# An antibody Fv against a Streptomyces peptidoglycan-binding protein

## The starting interface

We began with an antibody Fv whose heavy chain (HC) and light chain (LC) sat across loops and helical residues of a peptidoglycan-binding protein from Streptomyces. Every structure and binding effect here came from computation rather than measurement.

Target: MPAPPENVYVVKPGDYLAVIARRLNVDWQDLAKVNGLRPPYTILPGQELVIPEAANGGREAPPYPGAGAFVIGRTNPAVVTLDEGLIRGGWTRHHDGNGYQKGPRFTEYTRRNVSDFQRSRPELRADPDGYPGPLTWKLLLS

Starting design: VH: DVQLQESGPSLVKPSQTLSLTCSVTGDSITSEEWSWIRKFPGNRLEYMGYVDESGSTLYNPSLKSRISITRDTSKNQYYLDLNSVTTEDTATYYCANLVDGYWGQGTLVTVSA VL: DIVLTQSPATLSVTPGNSVSLSCRASQSIRSRLHWYQQKSHESPRLLIKAASELVSGIPSRFSGSGSGTDFTLSINSVETEDFGMYFCQQNHSLPFTFGGGTKLEIK

Backbone model:
């Protein structure tokens, strides 16, 4: 019998619902709803909370293509997908003067726009070098 | 069998524009990213910039006000223009595809009165 | 700009012996480093890409290792055609930058 699914969070001393939701990158009201929590939203250390699936339109990031997909000057179909996420999120200020356009080539502009996204997220800003790893990929394209 | 060949004048006077041509055979310039690099006396290499398959460019900031890289897809050639040269621009100039590591033979350009 | 520092500046070696050349980056470049050989009056020749990937047609006596900031090019059993200059180049971010080179010379 497997351990509880990765969609369960065990409450720690000092936790409260809003902090847990922020840490898990979920809406705190959804977290409360799926766990049957009502005002005052009391939770206790050791309590297991079911982590809701992301409900933001049903979008899931496609599988991470590996770090080898992202080399300045090379083309890869995954870069088109990356650019769609950058454009959707407005991460487009770096370009050649003609606006940022999606394409299969990973460029220095691609790198700088990914870096801007990475700097915007606490989870990513420790190493915002503009190369998407699995977490950047998941967060940008979800 | 990609080959690159630089051509242009070997002597340019200060304040003039240095203009070079790179002729590419064995590949189309519309499918790749094409660069200019120069090597100064004393073996220091400097990346100058590129033009890609869409005509988009990116230049080394140290040259941004002086450099232009253009292309002619019908001739399968791309070009370097470097404005307002000084003797400090004396170098061997290379055209290259740095993604795959193809370089031209290089051409020495001397800037001298 | 990312500074690449190569050492030593010159290596004198008897053919048949092995050598290692160092390249250090001023910040992490992951594995985004190329090694080139340049002989007198020739254009640079790509030997190693992505820190460790041997380029097709390059002899297997060449190998590369390292990631982050410290990189090594190794030549096992140096042959007479190996003498010349060796440069590292980072392709992590523009402008691309090059190391100052290591001259590999006989004796």
């Amino acid at each position: 019998m497997p351990a509880p699914p990765e969609n369960v969070y065990v409450v720690k001393p000092g936790d409260y619902l809003a902090v847990i939701a922020r840490r898990l990158n979920v809406d705190w009201q959804d977290l409360a709803k799926v766990n049957g929590l009502r005002p005052p939203y009391t939770i206790l250390p050791g309590q297991e909370l079911v982590i809701p699936e992301a409900a933001n339109g049903g979008r899931e990031a496609p599988p991470y293509p590996g770090a080898g997909a992202f080399v300045i000057g090379r083309t890869n179909p995954a870069v088109v997908t990356l650019d769609e996420g950058l454009i959707r999120g407005g991460w487009t200020r770096h370009h050649d003067g003609n606006g940022y356009q999606k394409g299969p080539r990973f460029t220095e502009y691609t790198r700088r726009n990914v870096s801007d996204f990475q700097r915007s997220r606490p989870e990513l800003r420790a190493d915002p070098d503009g190369y998407p790893g699995p977490l950047t990929w998941k967060l940008l394209l979800s | 069998d990609v080959q690159l060949q630089e051509s242009g004048p070997s002597l340019v006077k200060p304040s003039q524009t240095l203009s070079l041509t790179c002729s590419v055979t064995g590949d189309s310039i519309t499918s790749e990213e094409w660069s200019w690099i120069r090597k100064f006396p004393g073996n220091r290499l400097e990346y100058m910039g590129y033009v890609d398959e869409s005509g988009s460019t990116l230049y080394n900031p140290s040259l941004k006000s002086r450099i232009s890289i253009t292309r002619d897809t019908s001739k399968n050639q791309y070009y370097l223009d470097l404005n307002s040269v000084t003797t400090e621009d004396t170098a061997t100039y290379y055209c290259a595809n740095l993604v795959d590591g193809y370089w031209g033979q290089g051409t020495l350009v001397t800037v001298s009165a | 700009d990312i500074v690449l520092t190569q050492s030593p500046a010159t290596l004198s070696v008897t053919p048949g012996n092995s050598v290692s050349l160092s390249c250090r980056a001023s910040q992490s470049i992951r594995s985004r480093l190329h090694w080139y050989q340049q002989k007198s009056h020739e254009s640079p020749r790509l030997l190693i890409k992505a820190a460790s990937e041997l380029v097709s047609g390059i002899p297997s006596r060449f190998s590369g290792s390292g990631s982050g900031t410290d990189f090594t090019l190794s030549i096992n059993s140096v042959e007479t055609e190996d003498f010349g200059m060796y440069f590292c180049q980072q392709n992590h971010s523009l402008p691309f930058t090059f190391g100052g080179g290591t001259k590999l010379e006989i004796k």

Numbering runs sequentially along each chain, without an antibody scheme, and binder residues carry HC or LC.

HC Glu53 and HC Asp100 formed salt bridges with target Arg105 and Arg74, respectively. HC Glu33, HC Val99, LC Leu94 and LC Phe96 covered the target loop from Ile72 to Arg74, while HC Leu58 lay against target Glu108 and Tyr109. LC Arg30, LC Arg32 and LC His92 gathered around target Tyr131.

## Around the target's Tyr109, Arg111 and Tyr131

The first design combined HC Thr57Asp with LC His92Leu and was a far poorer predicted binder. The original residues had made backbone hydrogen bonds to target Tyr109 and Tyr131, respectively, and the histidine had also rested against Tyr131. The variant could not be placed reliably, so the cause remained open. The start stayed the incumbent, our best design so far.

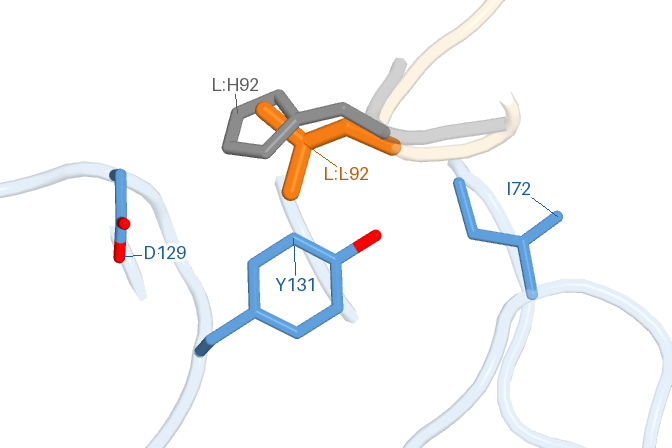
LC His92Leu is overlaid on the earlier pose near target Ile72, Asp129 and Tyr131, with the old side chain gray, the new one orange and target residues blue. Here and below, any dashes link polar atoms that lie close in one sampled model; the discussion ignores those that don't recur across predictions.

With LC Ser93Arg and LC Leu94Asn, the modelled interface deteriorated sharply. The serine had touched target Arg111, and the leucine had lain against target Ile72 and Glu108. No dependable pose emerged. Charge repulsion between arginines and lost nonpolar contact were both plausible explanations.

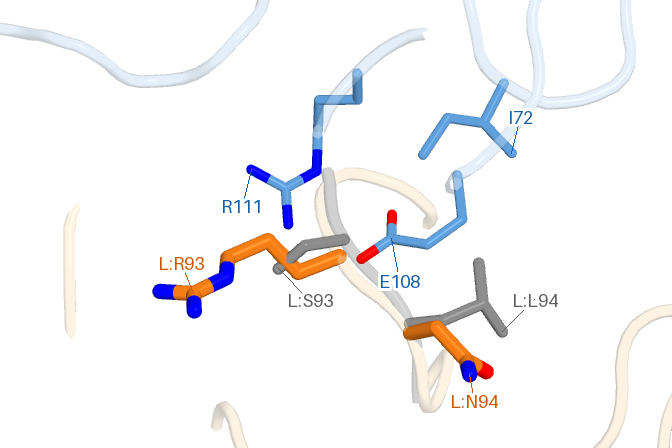
LC Ser93Arg and LC Leu94Asn appear with target Ile72, Glu108 and Arg111.

LC Ser93Leu alone gave a poorer predicted binder. Its position on the target was uncertain, but we could infer that the space beside target Arg111 suited a small polar residue better than a branched hydrocarbon.

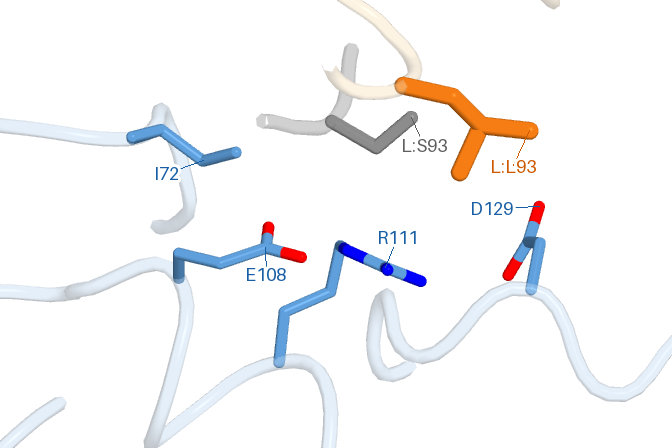
LC Ser93Leu is shown among target Ile72, Glu108, Arg111 and Asp129.

Next came LC Arg30Lys with LC Leu94Met, and the modelled interface improved. The arginine had divided its contacts between target Asp129 and Tyr131. Lysine gave up Tyr131 and formed salt bridges with both Asp127 and Asp129, its compact charge apparently suiting that acidic loop. Methionine kept the packing and backbone hydrogen bond at target Glu108 but lost the Ile72 contact. Neither edit could be credited separately, and both entered the new incumbent.

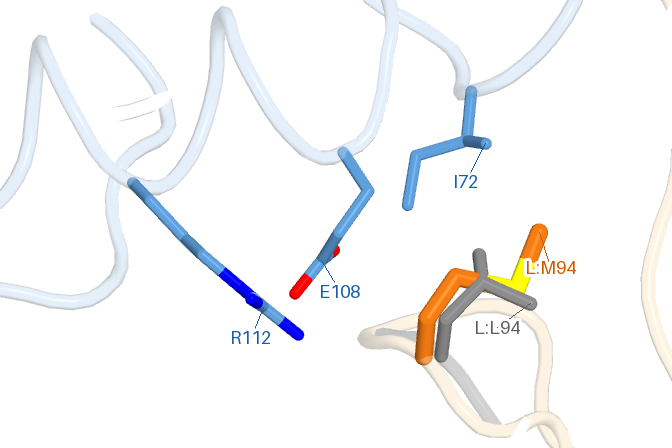
LC Leu94Met is drawn with target Ile72, Glu108 and Arg112.

## The target's Arg105, Ile72 and Arg74

Introducing HC Glu53Trp and LC Phe96Trp was predicted to be severely damaging. The glutamate had paired with target Arg105, and the phenylalanine had pressed against target Ile72. There was no trustworthy pose to inspect, but tryptophan could not supply the salt bridge, and the larger ring may have crowded Ile72. Both edits were dropped.

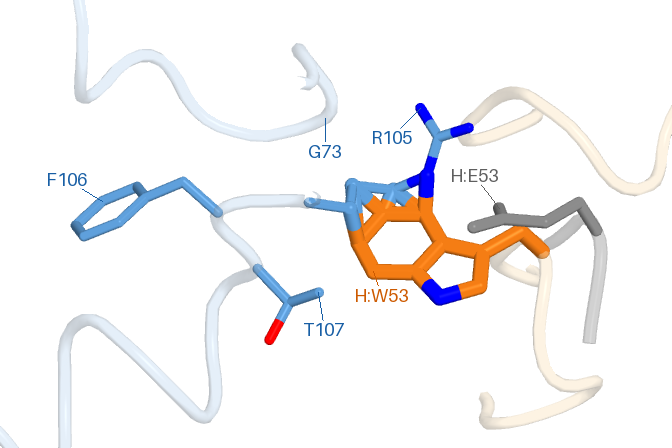
HC Glu53Trp appears beside target Gly73, Arg105, Phe106 and Thr107.

The design carrying HC Tyr50Ala and HC Asp100Met was a poorer predicted binder than the incumbent. The tyrosine had only grazed target Thr107, Glu108 and Tyr109, whereas the aspartate had paired with target Arg74. Neither replacement held a consistent contact. Losing the charge pair was a reasonable suspect, though removing the ring could also have mattered.

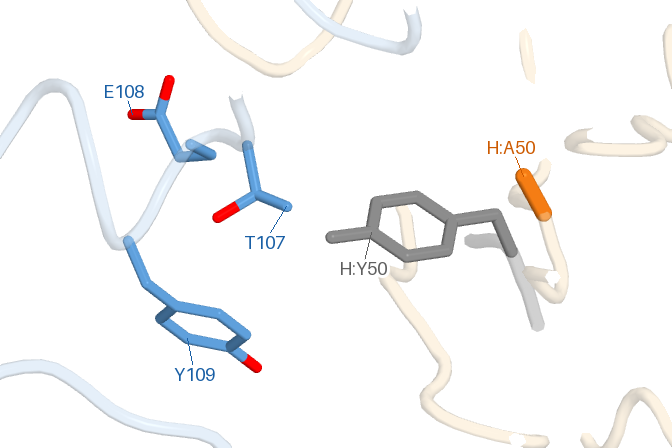
HC Tyr50Ala is shown with target Thr107, Glu108 and Tyr109.

## The target's Asp129 and Tyr131

LC His92Phe, on its own, was predicted to be advantageous. Phenylalanine preserved the histidine's packing and backbone hydrogen bond at target Tyr131 and added contact with target Asp129. A slightly larger, less polar ring probably covered this surface more fully. The edit joined LC Lys30 and LC Met94 in the incumbent.

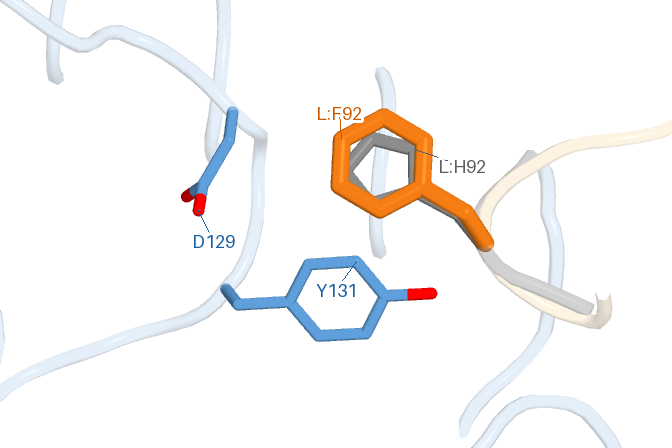
LC His92Phe is drawn beside target Asp129 and Tyr131.

## Heavy-chain contacts at the target's Gly73 and Tyr109

HC Val99Glu produced a much poorer predicted binder. Valine had nestled against target Gly73 and Arg74. Glutamate still touched Arg74 and even gained a salt bridge to it, but lost Gly73. The new charge pair presumably could not repay the cost of stripping water from a carboxylate and giving up a close nonpolar fit. Valine stayed.

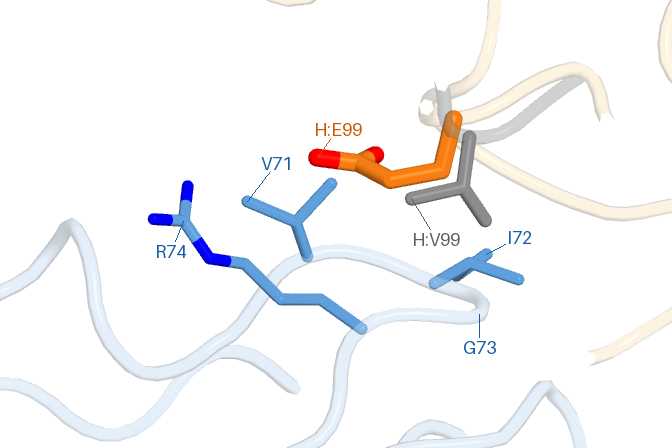
HC Val99Glu appears with target Val71, Ile72, Gly73 and Arg74.

Together, HC Tyr50His and HC Leu58Ile were predicted to be tolerated, leaving the design about level with the incumbent. Histidine lost the tyrosine's faint contacts, and isoleucine retained target Tyr109 but not Glu108. The backbone hydrogen bond from HC Thr57 to target Tyr109 also disappeared. The contacts did not explain why these losses cost so little. Neither edit was carried forward.

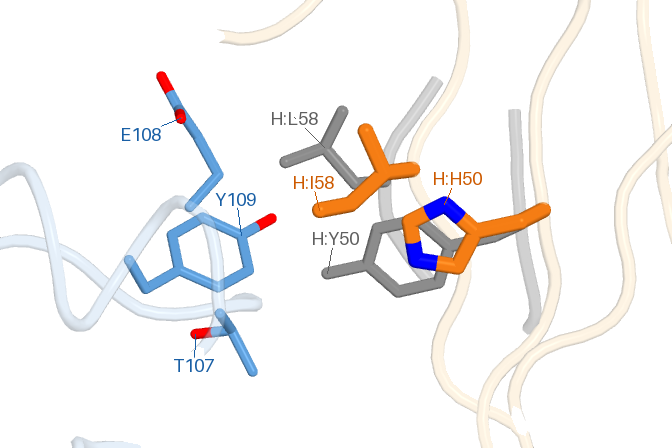
HC Leu58Ile and HC Tyr50His are shown near target Thr107, Glu108 and Tyr109.

## Light-chain contacts around the target's Phe70, Ile72 and Arg111

When LC Arg32Leu accompanied LC Met94Ser, the modelled interface deteriorated greatly. The arginine had hydrogen-bonded to the backbone of target Phe70 and leaned on target Tyr131, while the methionine had contacted target Glu108. The variant's placement was unresolved. Leucine's side chain could not donate that hydrogen bond, and serine offered less packing surface, so either might have contributed.

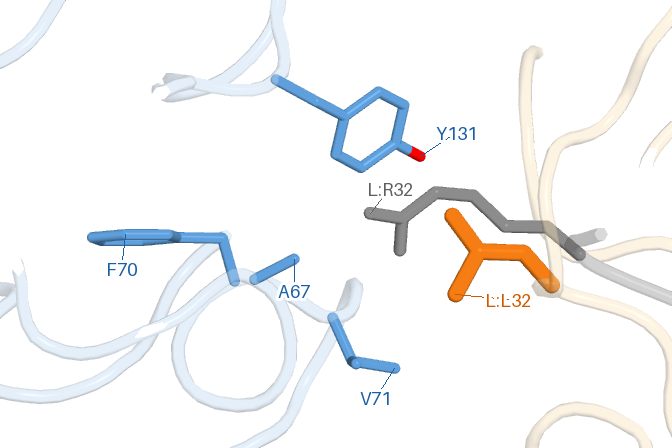
LC Arg32Leu is drawn with target Ala67, Phe70, Val71 and Tyr131.

LC Asn91Trp plus LC Phe96Val made a far poorer predicted binder. The asparagine had brushed target Val71, Ile72 and Tyr131, and the phenylalanine had covered Ile72. Without a credible pose, we could only suspect crowding from the tryptophan, a gap left by the valine, or both.

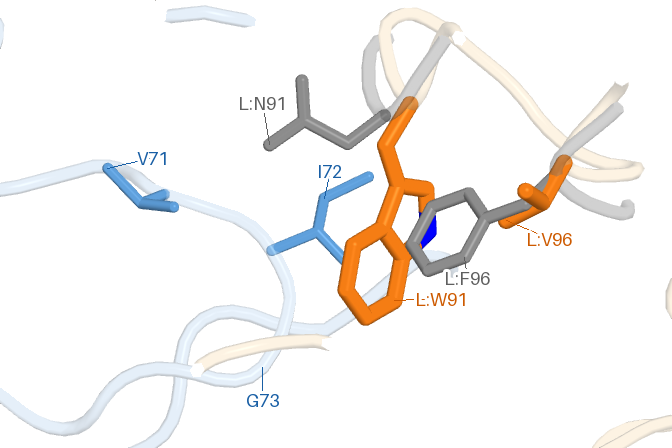
LC Asn91Trp and LC Phe96Val appear alongside target Val71, Ile72 and Gly73.

The single edit LC Ser93Tyr was predicted to be highly damaging. In the incumbent, serine made only glancing contact with target Ile72, Glu108 and Arg111. Tyrosine settled against target Arg111 and Asp129, but LC Met94 lost its backbone hydrogen bond to Glu108. Extra bulk may have displaced the binder loop, a reading consistent with the earlier leucine result here.

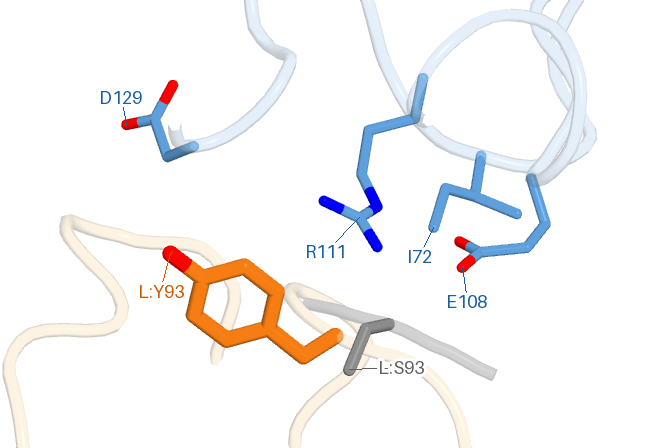
LC Ser93Tyr is shown with target Ile72, Glu108, Arg111 and Asp129.

Pairing LC Ser93Arg with LC Phe96Val gave a much poorer predicted binder, and the incumbent again stood. The arginine lay against target Arg111, bringing like charges together where serine had scarcely reached. Valine failed to maintain the phenylalanine's contact with target Ile72. Each edit had already appeared in an unfavorable pair, but neither was tested alone.

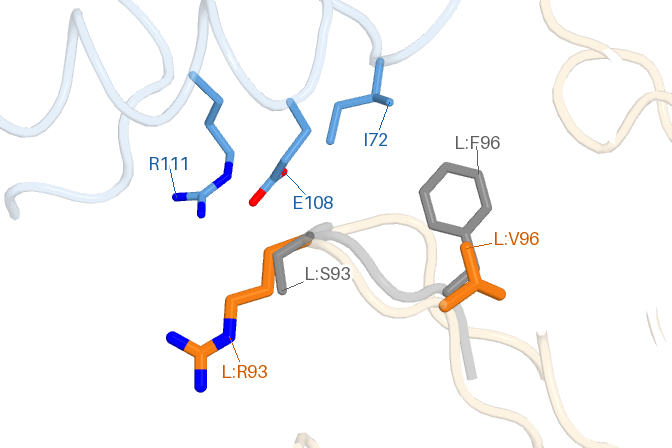
LC Ser93Arg and LC Phe96Val are drawn near target Ile72, Glu108 and Arg111.

## Between the target's Gly73 and Arg105

With HC Glu33Met and HC Glu53Asp, the design was a better predicted binder. In the incumbent, HC Glu33 had touched target Gly73 and Arg105, whereas methionine touched only Gly73. Aspartate preserved the salt bridge to Arg105 on a shorter side chain. An uncharged neighbor may have suited the glycine, or the shorter acid may have held the arginine more favorably. Their contributions could not be separated, and both were kept.

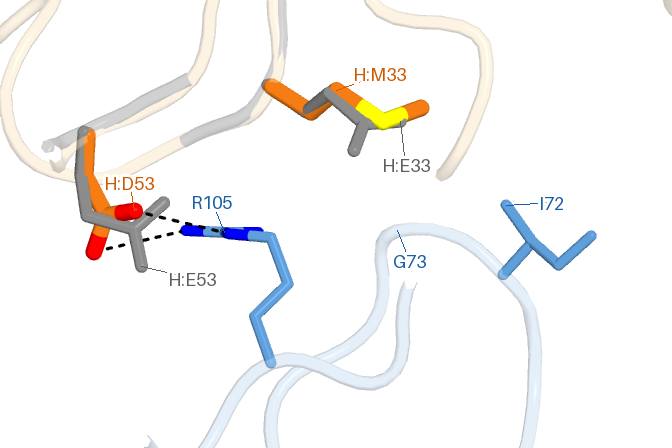
HC Glu33Met and HC Glu53Asp appear with target Ile72, Gly73 and Arg105.

## The whole interface

That design was the best overall, a far better predicted binder than the start, with a confidently modelled interface. It carried HC Glu33Met, HC Glu53Asp, LC Arg30Lys, LC His92Phe and LC Leu94Met.

Final design: VH: DVQLQESGPSLVKPSQTLSLTCSVTGDSITSEMWSWIRKFPGNRLEYMGYVDDSGSTLYNPSLKSRISITRDTSKNQYYLDLNSVTTEDTATYYCANLVDGYWGQGTLVTVSA VL: DIVLTQSPATLSVTPGNSVSLSCRASQSIKSRLHWYQQKSHESPRLLIKAASELVSGIPSRFSGSGSGTDFTLSINSVETEDFGMYFCQQNFSMPFTFGGGTKLEIK

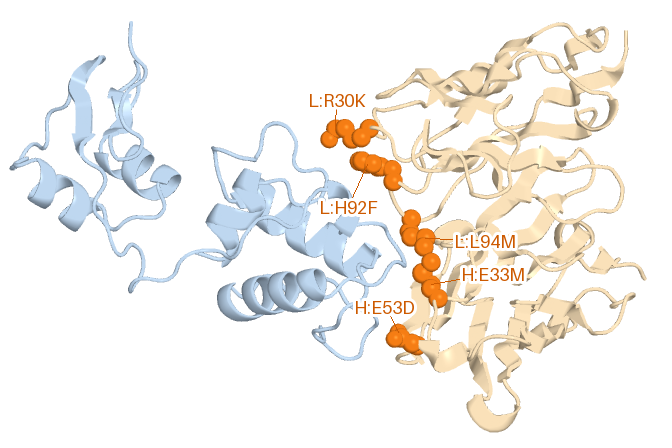
The whole final complex shows the target in pale blue and the binder in pale orange, with side chains that differ from the start as orange spheres.

So what did this target want? The predictions favored complementary charges at particular sites: an acid at HC 53 for target Arg105, and lysine at LC 30 for target Asp127 and Asp129. Over target Ile72 and Gly73, they favored the nonpolar side chains of HC Met33, HC Val99 and LC Phe96. Target Tyr131 was best served by phenylalanine at LC 92, the only gain isolated to one edit, with LC Arg32 retained beside it. A long nonpolar residue at LC 94 supplied packing and a backbone hydrogen bond at target Glu108.

The clearest things to avoid were bulk at LC 93 and an acid at HC 99. Paired edits also cautioned, less directly, against resizing LC Phe96 or putting a short polar residue at LC 94. In these predictions, a new contact helped most clearly when the existing fit survived alongside it.